Side-chain replacements in a nanobody against a MoaD/ThiS family protein

The target, a Flavobacterium MoaD/ThiS family protein or one domain of it: MIIKCSVKYYGIISDIVQMDTDVAEFNSFVPTLNDVKLVLEKAYPDIKEVDYLFAVNHKLVSDLTLELKQNDEIALLPAFSGG

The starting nanobody (VHH): AVQLQASGGGFVQPGGSLRLSCAASGFTVSDYAMGWFRQAPGKEREFVSAISWSGGSTYYADSVKGRFTISRDNSKNTVYLQMNSLRAEDTATYYCARQDDRARFRGFNEGLYPVWGQGTQVTVSS

Predicted starting complex, target first:
């Protein structure tokens, strides 16, 4: 089964990757949020210098083992700690 | 072993055409997003074109749109770049590349492509 997800980049993450949106396609029948993290941090090393969070379908997610489903929206958001 | 072999480069006059080939071994090209990049002397490597594995969608840099066509022949496990209306600024070493196994993105940054072939030289000059 091939799963496609949309990807949204916000704030300085968008500046680093030089785009606002993308589509991710997975070979894995059980793709996880960690699969996205690994590929993107290898492709765009500068995002590792940014404190950022993932959201999936508008919910913040800290568990990288989260399984992704068809048409999930994955967001990379700069972290905010009140500042 | 996974390998990519780019070929078809050469010398051509402005307005001419060339077709580059990227023969793959060790994997099936229709299972991966594939791309072409180029690097002119003294410049950074830049994206030229890509073909998605899911449905065969194609993408082009603005500088080549309308002149270059990426395609693939699954029976020959080969990706092509047809280059028409060549200009002096197209002079570069051209590289083919394959995206990651785990996730594939439409993003065109070279870092999304962990597997690269050796380059083939294209020279457009009078």
């Amino acid at each position: 089964m091939i799963i496609k997800c949309s990807v949204k980049y916000y704030g300085i993450i968008s500046d680093i990757v030089q785009m606002d949106t993308d589509v991710a396609e997975f070979n894995s029948f059980v793709p996880t949020l960690n699969d996205v993290k690994l590929v993107l941090e290898k492709a765009y090393p500068d995002i590792k210098e940014v404190d950022y969070l993932f959201a999936v379908n508008h919910k913040l997610v800290s568990d990288l083992t989260l399984e992704l489903k068809q048409n999930d929206e994955i967001a990379l958001l700069p972290a905010f700690s009140g500042g | 072993a996974v390998q990519l072999q780019a070929s078809g480069g050469g010398f051509v006059q402005p307005g001419g055409s060339l077709r580059l080939s990227c023969a793959a071994s060790g994997f099936t090209v229709s299972d991966y997003a594939m791309g072409w990049f180029r690097q002119a002397p003294g410049k950074e490597r830049e994206f030229v074109s890509a073909i998605s594995w899911s449905g065969g969608s194609t993408y082009y840099a603005d500088s080549v749109k309308g002149r270059f066509t990426i395609s693939r022949d699954n029976s020959k496990n080969t990706v092509y770049l047809q280059m028409n209306s060549l200009r002096a600024e197209d002079t570069a070493t051209y590289y083919c590349a394959r995206q990651d196994d785990r996730a594939r993105f439409r993003g065109f940054n070279e870092g999304l492509y962990p597997v690269w072939g050796q380059g083939t030289q294209v020279t457009v000059s009078s």

The modelled site combined target strands, including K4 and the stretch from T21 to F26, with a helical face running from D35 to A43. Loop residues I2, M19, N27 and Y44 completed it. All structures and binding effects here were computed, not measured. Nanobody numbering is sequential along the chain, and every replacement was made in the nanobody and judged against the incumbent, the best design up to that point.

1. The first trial was F105R, in CDR3. The starting design had no reliable placement on the target, so F105 had no contacts to assign. The replacement was predicted to be unfavorable to binding and was dropped. The variant could not be placed either, leaving no structural account of why a charged side chain did worse than the aromatic ring.

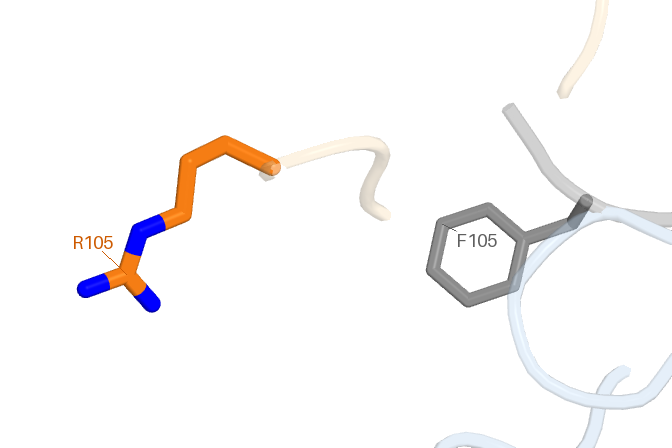
F105R, with the old binder laid onto the new pose; close-ups show the old side chain in gray, the new one in orange and target residues in blue, though none is near enough here. These views use one predicted model apiece and draw its polar contacts as dashes; the text counts only contacts that most of the models share.

2. G107A added a methyl group in CDR3, where the glycine's contacts were likewise unknown. With it, the complex was expected to be about as stable as before, so the glycine stayed. The alanine only grazed target D22, apparently to little effect.

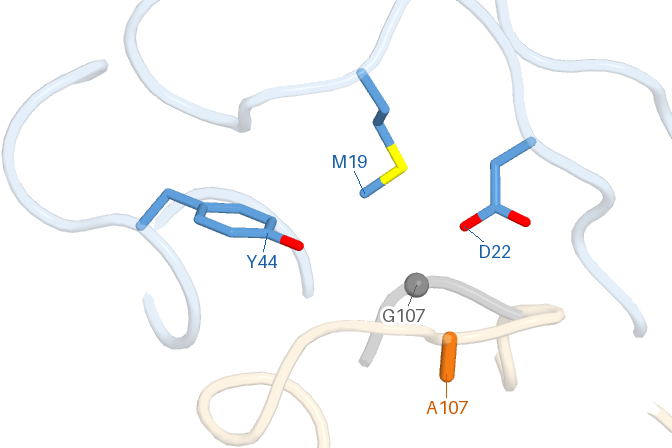
G107A with target M19, D22 and Y44.

3. F105I exchanged the ring, still without defined partners, for a branched aliphatic side chain. Predicted binding strength was lower than for the incumbent. No dependable pose emerged, but the result hinted that hydrophobicity alone was not enough at this position.

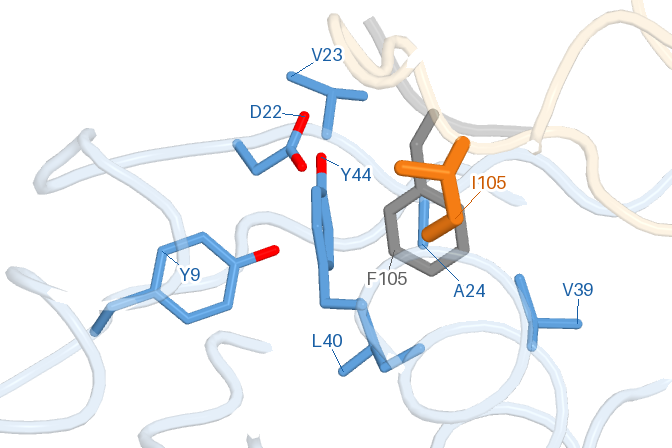
F105I with target residues including D22, A24, V39 and L40.

4. G55D put an acid in CDR2, in place of a glycine with no assignable contacts. The computed comparison gave the advantage to the variant, which became the incumbent. The nanobody now had a credible pose, with D55 forming a salt bridge to target K4. That charge pair probably helped fix CDR2 against the strands.

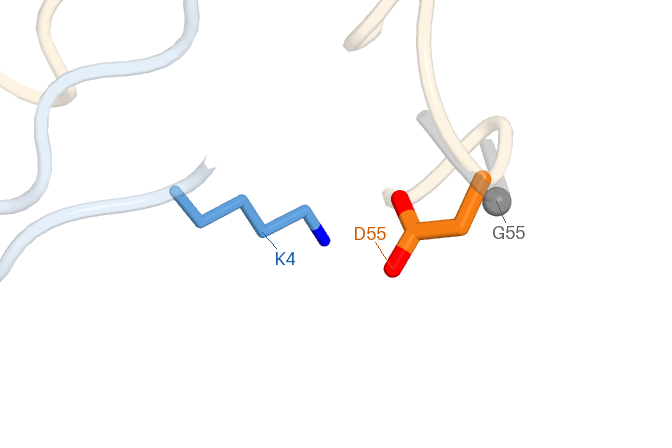
G55D with target K4.

5. L112N altered a CDR3 leucine that rested against A43 of the target helix. Next to the incumbent, the variant was predicted to bind far worse, and its placement became uncertain. A polar amide was presumably a poor substitute for leucine against an alanine methyl group.

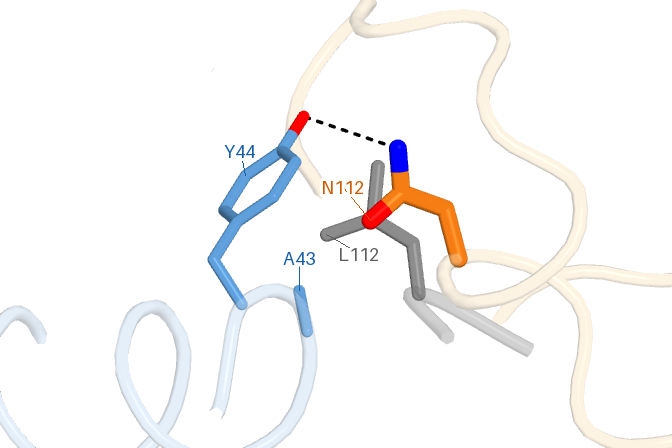
L112N with target A43 and Y44.

6. R102M replaced a CDR3 arginine that lay against target V39. In the model this was strongly unfavorable to binding, and no clear pose remained. Methionine could in principle cover a valine too, so the arginine's charge or hydrogen bonding may have mattered in a way that this contact did not reveal.

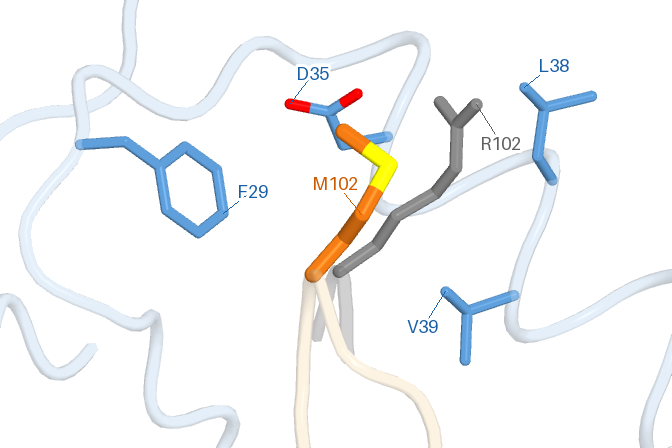
R102M with target F29, D35, L38 and V39.

7. W53G removed a CDR2 tryptophan that contacted target I2, F26 and N27. The resulting complex was expected to be far more stable, and W53G+G55D became the incumbent. G53 made only glancing contact with target E25. The indole may have held the nanobody away from a better fit, or glycine may have let the loop adopt a more suitable shape.

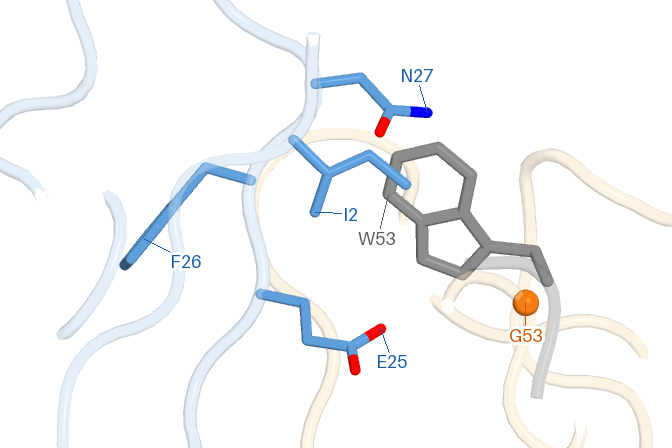
W53G with target I2, E25, F26 and N27.

8. F105M changed a ring that now lay between strand and helix, touching target D22, A24, V36, V39 and L40. Computed binding strength fell far below the incumbent's, and the variant could not be placed reliably. A flexible thioether probably filled this largely nonpolar groove less well than a flat, rigid ring.

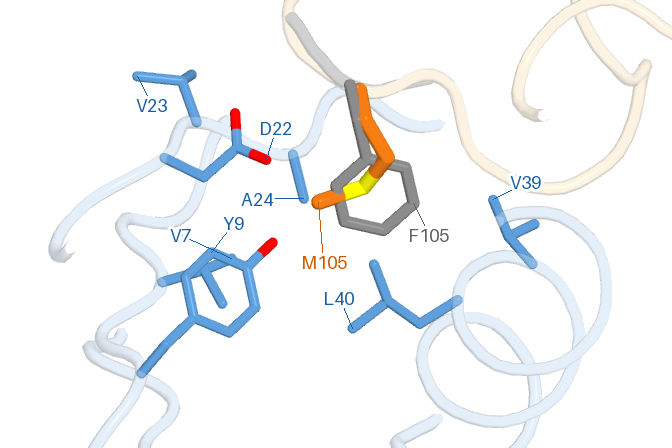
F105M with target residues including Y9, A24, V39 and L40.

9. F105Y added a hydroxyl to the same ring, in the same groove. The prediction favored the incumbent by a wide margin. With no trustworthy pose to inspect, the likeliest explanation was that the hydroxyl lacked either room or a hydrogen-bond partner among the target's aliphatic side chains.

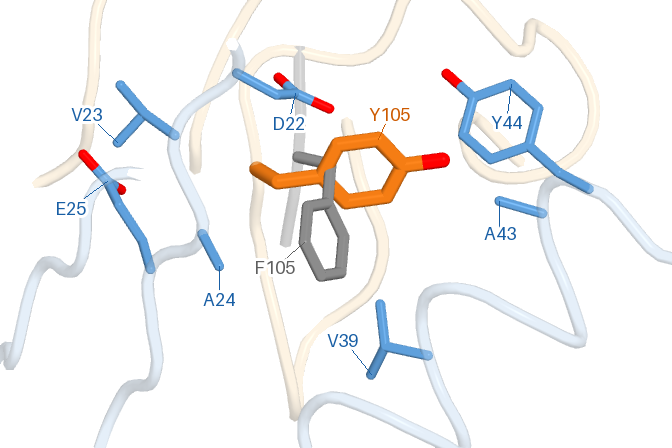
F105Y with target residues including D22, A24, V39 and Y44.

10. R104M replaced a CDR3 arginine that hydrogen-bonded to target N27 and paired, backbone to backbone, with target E25. The variant was predicted to bind better, making W53G+G55D+R104M the incumbent. M104 kept the backbone bond and gave up the one to N27, which therefore seemed dispensable. A long, uncharged side chain may simply have lain more comfortably along the strand.

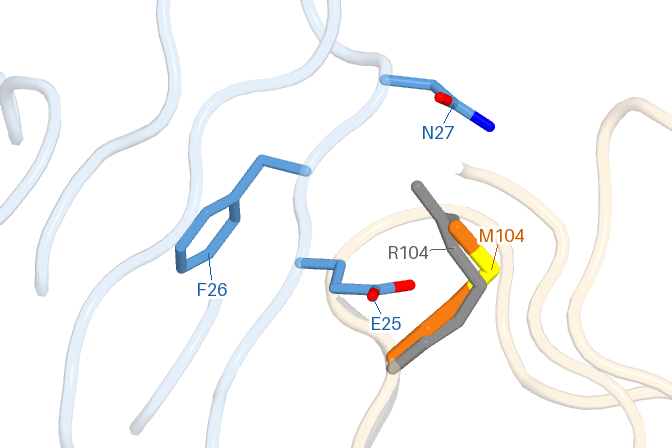
R104M with target E25, F26 and N27.

11. G107L placed a bulky side chain on a glycine that now made a backbone hydrogen bond to target D22. This appeared strongly unfavorable to modelled binding, and the pose was no longer well defined. Alanine had been neutral, albeit in the starting design, so size was the likely problem where the loop ran close to the target.

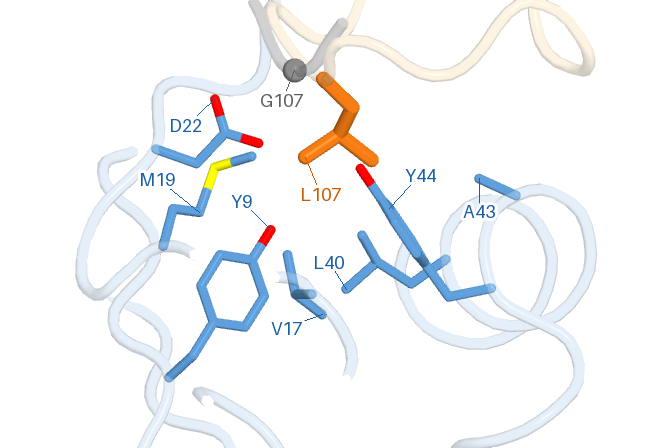
G107L with target residues including M19, D22, L40 and Y44.

12. G107R put a long, charged side chain on that same glycine beside target D22. The complex was expected to be far less stable. R107 hydrogen-bonded to target Y44 and the backbone of V17, and leaned on M19 and D22. Meanwhile nanobody R106 gained a salt bridge to target E25 but lost its backbone bond to D22. Accommodating the arginine probably shifted the loop, at a cost the new contacts did not repay.

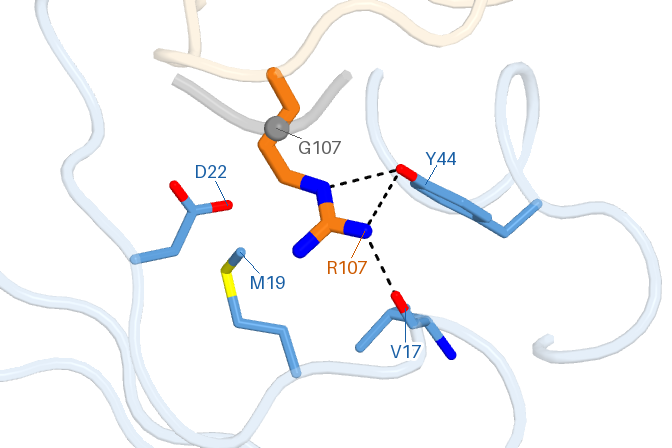
G107R with target V17, M19, D22 and Y44.

13. A103F enlarged a CDR3 alanine that sat against target F26 and V39. Predicted binding strength was far lower than for the incumbent, with no convincing pose. The space between those residues probably suited a methyl group but could not admit a ring.

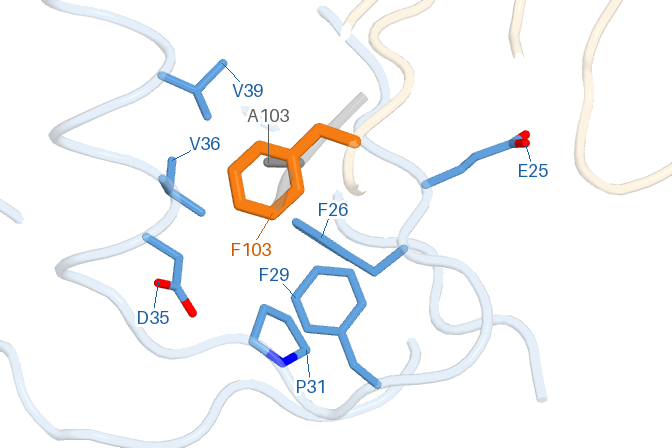
A103F with target residues including F26, D35, V36 and V39.

14. M104V shortened and branched the residue whose backbone paired with target E25. The computed advantage lay heavily with the incumbent. V104 retained that bond, so the contacts did not explain the loss, although a side chain with methionine's reach may have been needed.

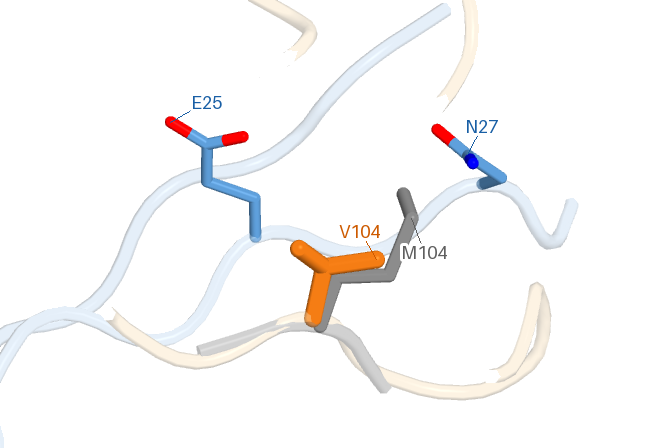
M104V with target E25 and N27.

15. R106G stripped the side chain from a CDR3 arginine that touched target V23 and made a backbone hydrogen bond to D22. The variant was predicted to bind far worse and had no settled position. Glycine could still have offered the backbone bond, which pointed to lost packing or a floppier loop as the cause.

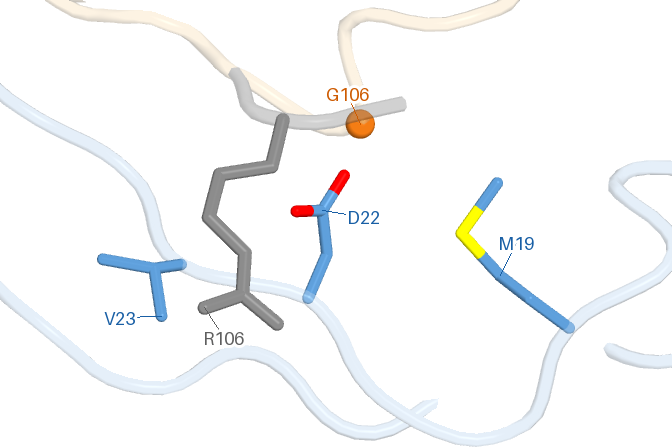
R106G, with the variant laid onto the earlier design's pose, beside target M19, D22 and V23.

16. P114E replaced a CDR3 proline that just brushed target K42. It was predicted to be favorable to binding and joined the incumbent. E114 itself still made only marginal contact with that lysine, but nanobody D100 gained a salt bridge to it. The benefit may have been indirect, through a relaxed loop or more negative charge near the lysine.

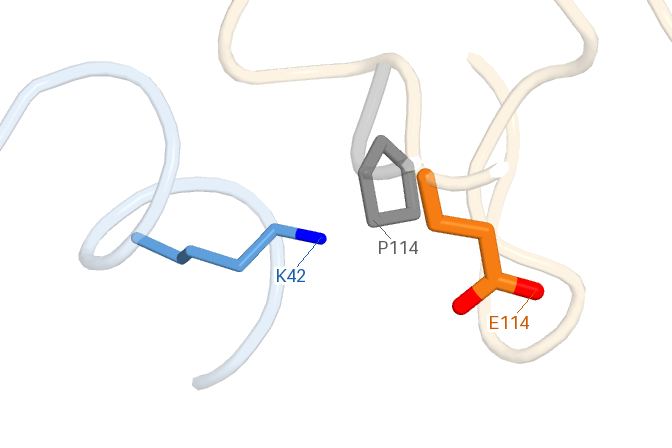
P114E with target K42.

17. A103V modestly enlarged the alanine lying against target F26 and V39. The complex was expected to be less stable, and alanine stayed. V103 kept those partners and reached target A24 and D35, while nanobody E114 gained a salt bridge to target K42. However, nanobody S52 lost its hydrogen bond to target E25, and S54 and R102 lost their packing against target K4 and D35, respectively. Even valine seemed to act as a wedge, in keeping with the larger penalty for phenylalanine.

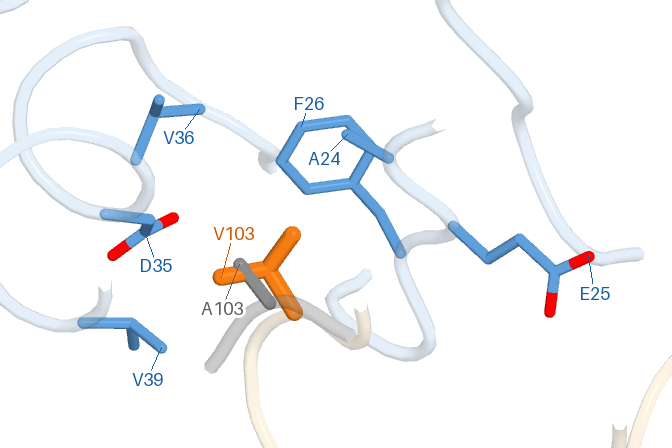
A103V with target residues including A24, F26, D35 and V39.

18. F105Y was tried again, now alongside M104 and E114, with the ring still against target D22, A24, V36, V39 and L40. Computed binding strength was again far below the incumbent's, and no reliable pose was found. The intervening replacements had apparently done nothing to accommodate the hydroxyl.

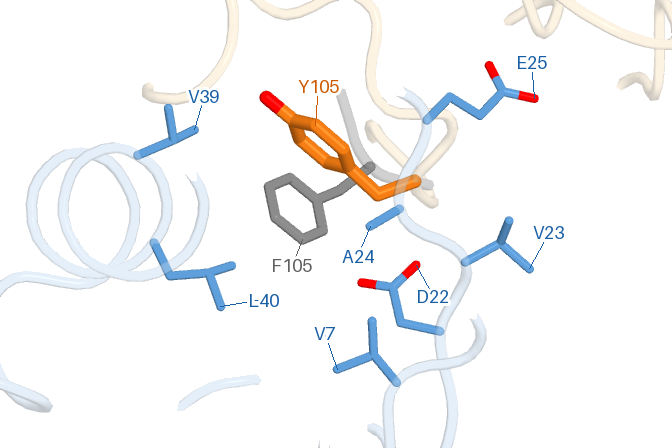
F105Y, with the variant laid onto the earlier design's pose, beside target residues including D22, A24, V39 and L40.

The best design of the series was W53G+G55D+R104M+P114E, which had a confidently modelled interface and was predicted to bind far better than the start.

Its sequence: AVQLQASGGGFVQPGGSLRLSCAASGFTVSDYAMGWFRQAPGKEREFVSAISGSDGSTYYADSVKGRFTISRDNSKNTVYLQMNSLRAEDTATYYCARQDDRAMFRGFNEGLYEVWGQGTQVTVSS

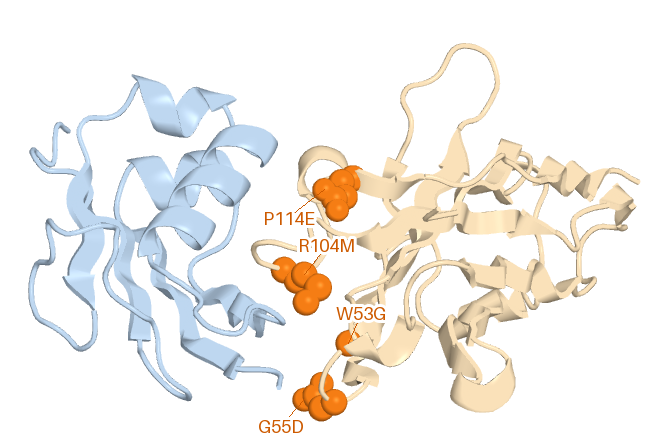
The whole final complex, with the target in pale blue, the nanobody in pale orange and the side chains that differ from the start as orange spheres.

Against this target, the predictions favored a CDR3 that followed the D22 to F26 strand while covering the neighboring helix. At its center, nanobody position 105 wanted phenylalanine, which outranked arginine, isoleucine, methionine and tyrosine. Positions 103 and 107 wanted small residues, and methionine was the best of those tried at 104. Backbone hydrogen bonds from M104 and R106 tied the loop to target E25 and D22. On the helix side, nanobody R102 covered target D35 and V39, L112 covered A43, and N109 met the adjoining Y44.

Around that core, the models favored acids near the target's lysines, with D55 paired to K4, D100 paired to K42 and E114 close by. The design tolerated the accompanying like charges, D55 near target E25 and R102 near target K42. In CDR2, glycine was preferred to tryptophan at 53, with the flanking S52 and S54 hydrogen-bonding to target E25. The predictions argued against bulk at 103 or 107, a hydroxyl on the ring at 105, a polar amide at 112, and giving up the arginines at 102 or 106. They also disfavored larger side chains that gained contacts at the expense of existing hydrogen bonds to the target strand.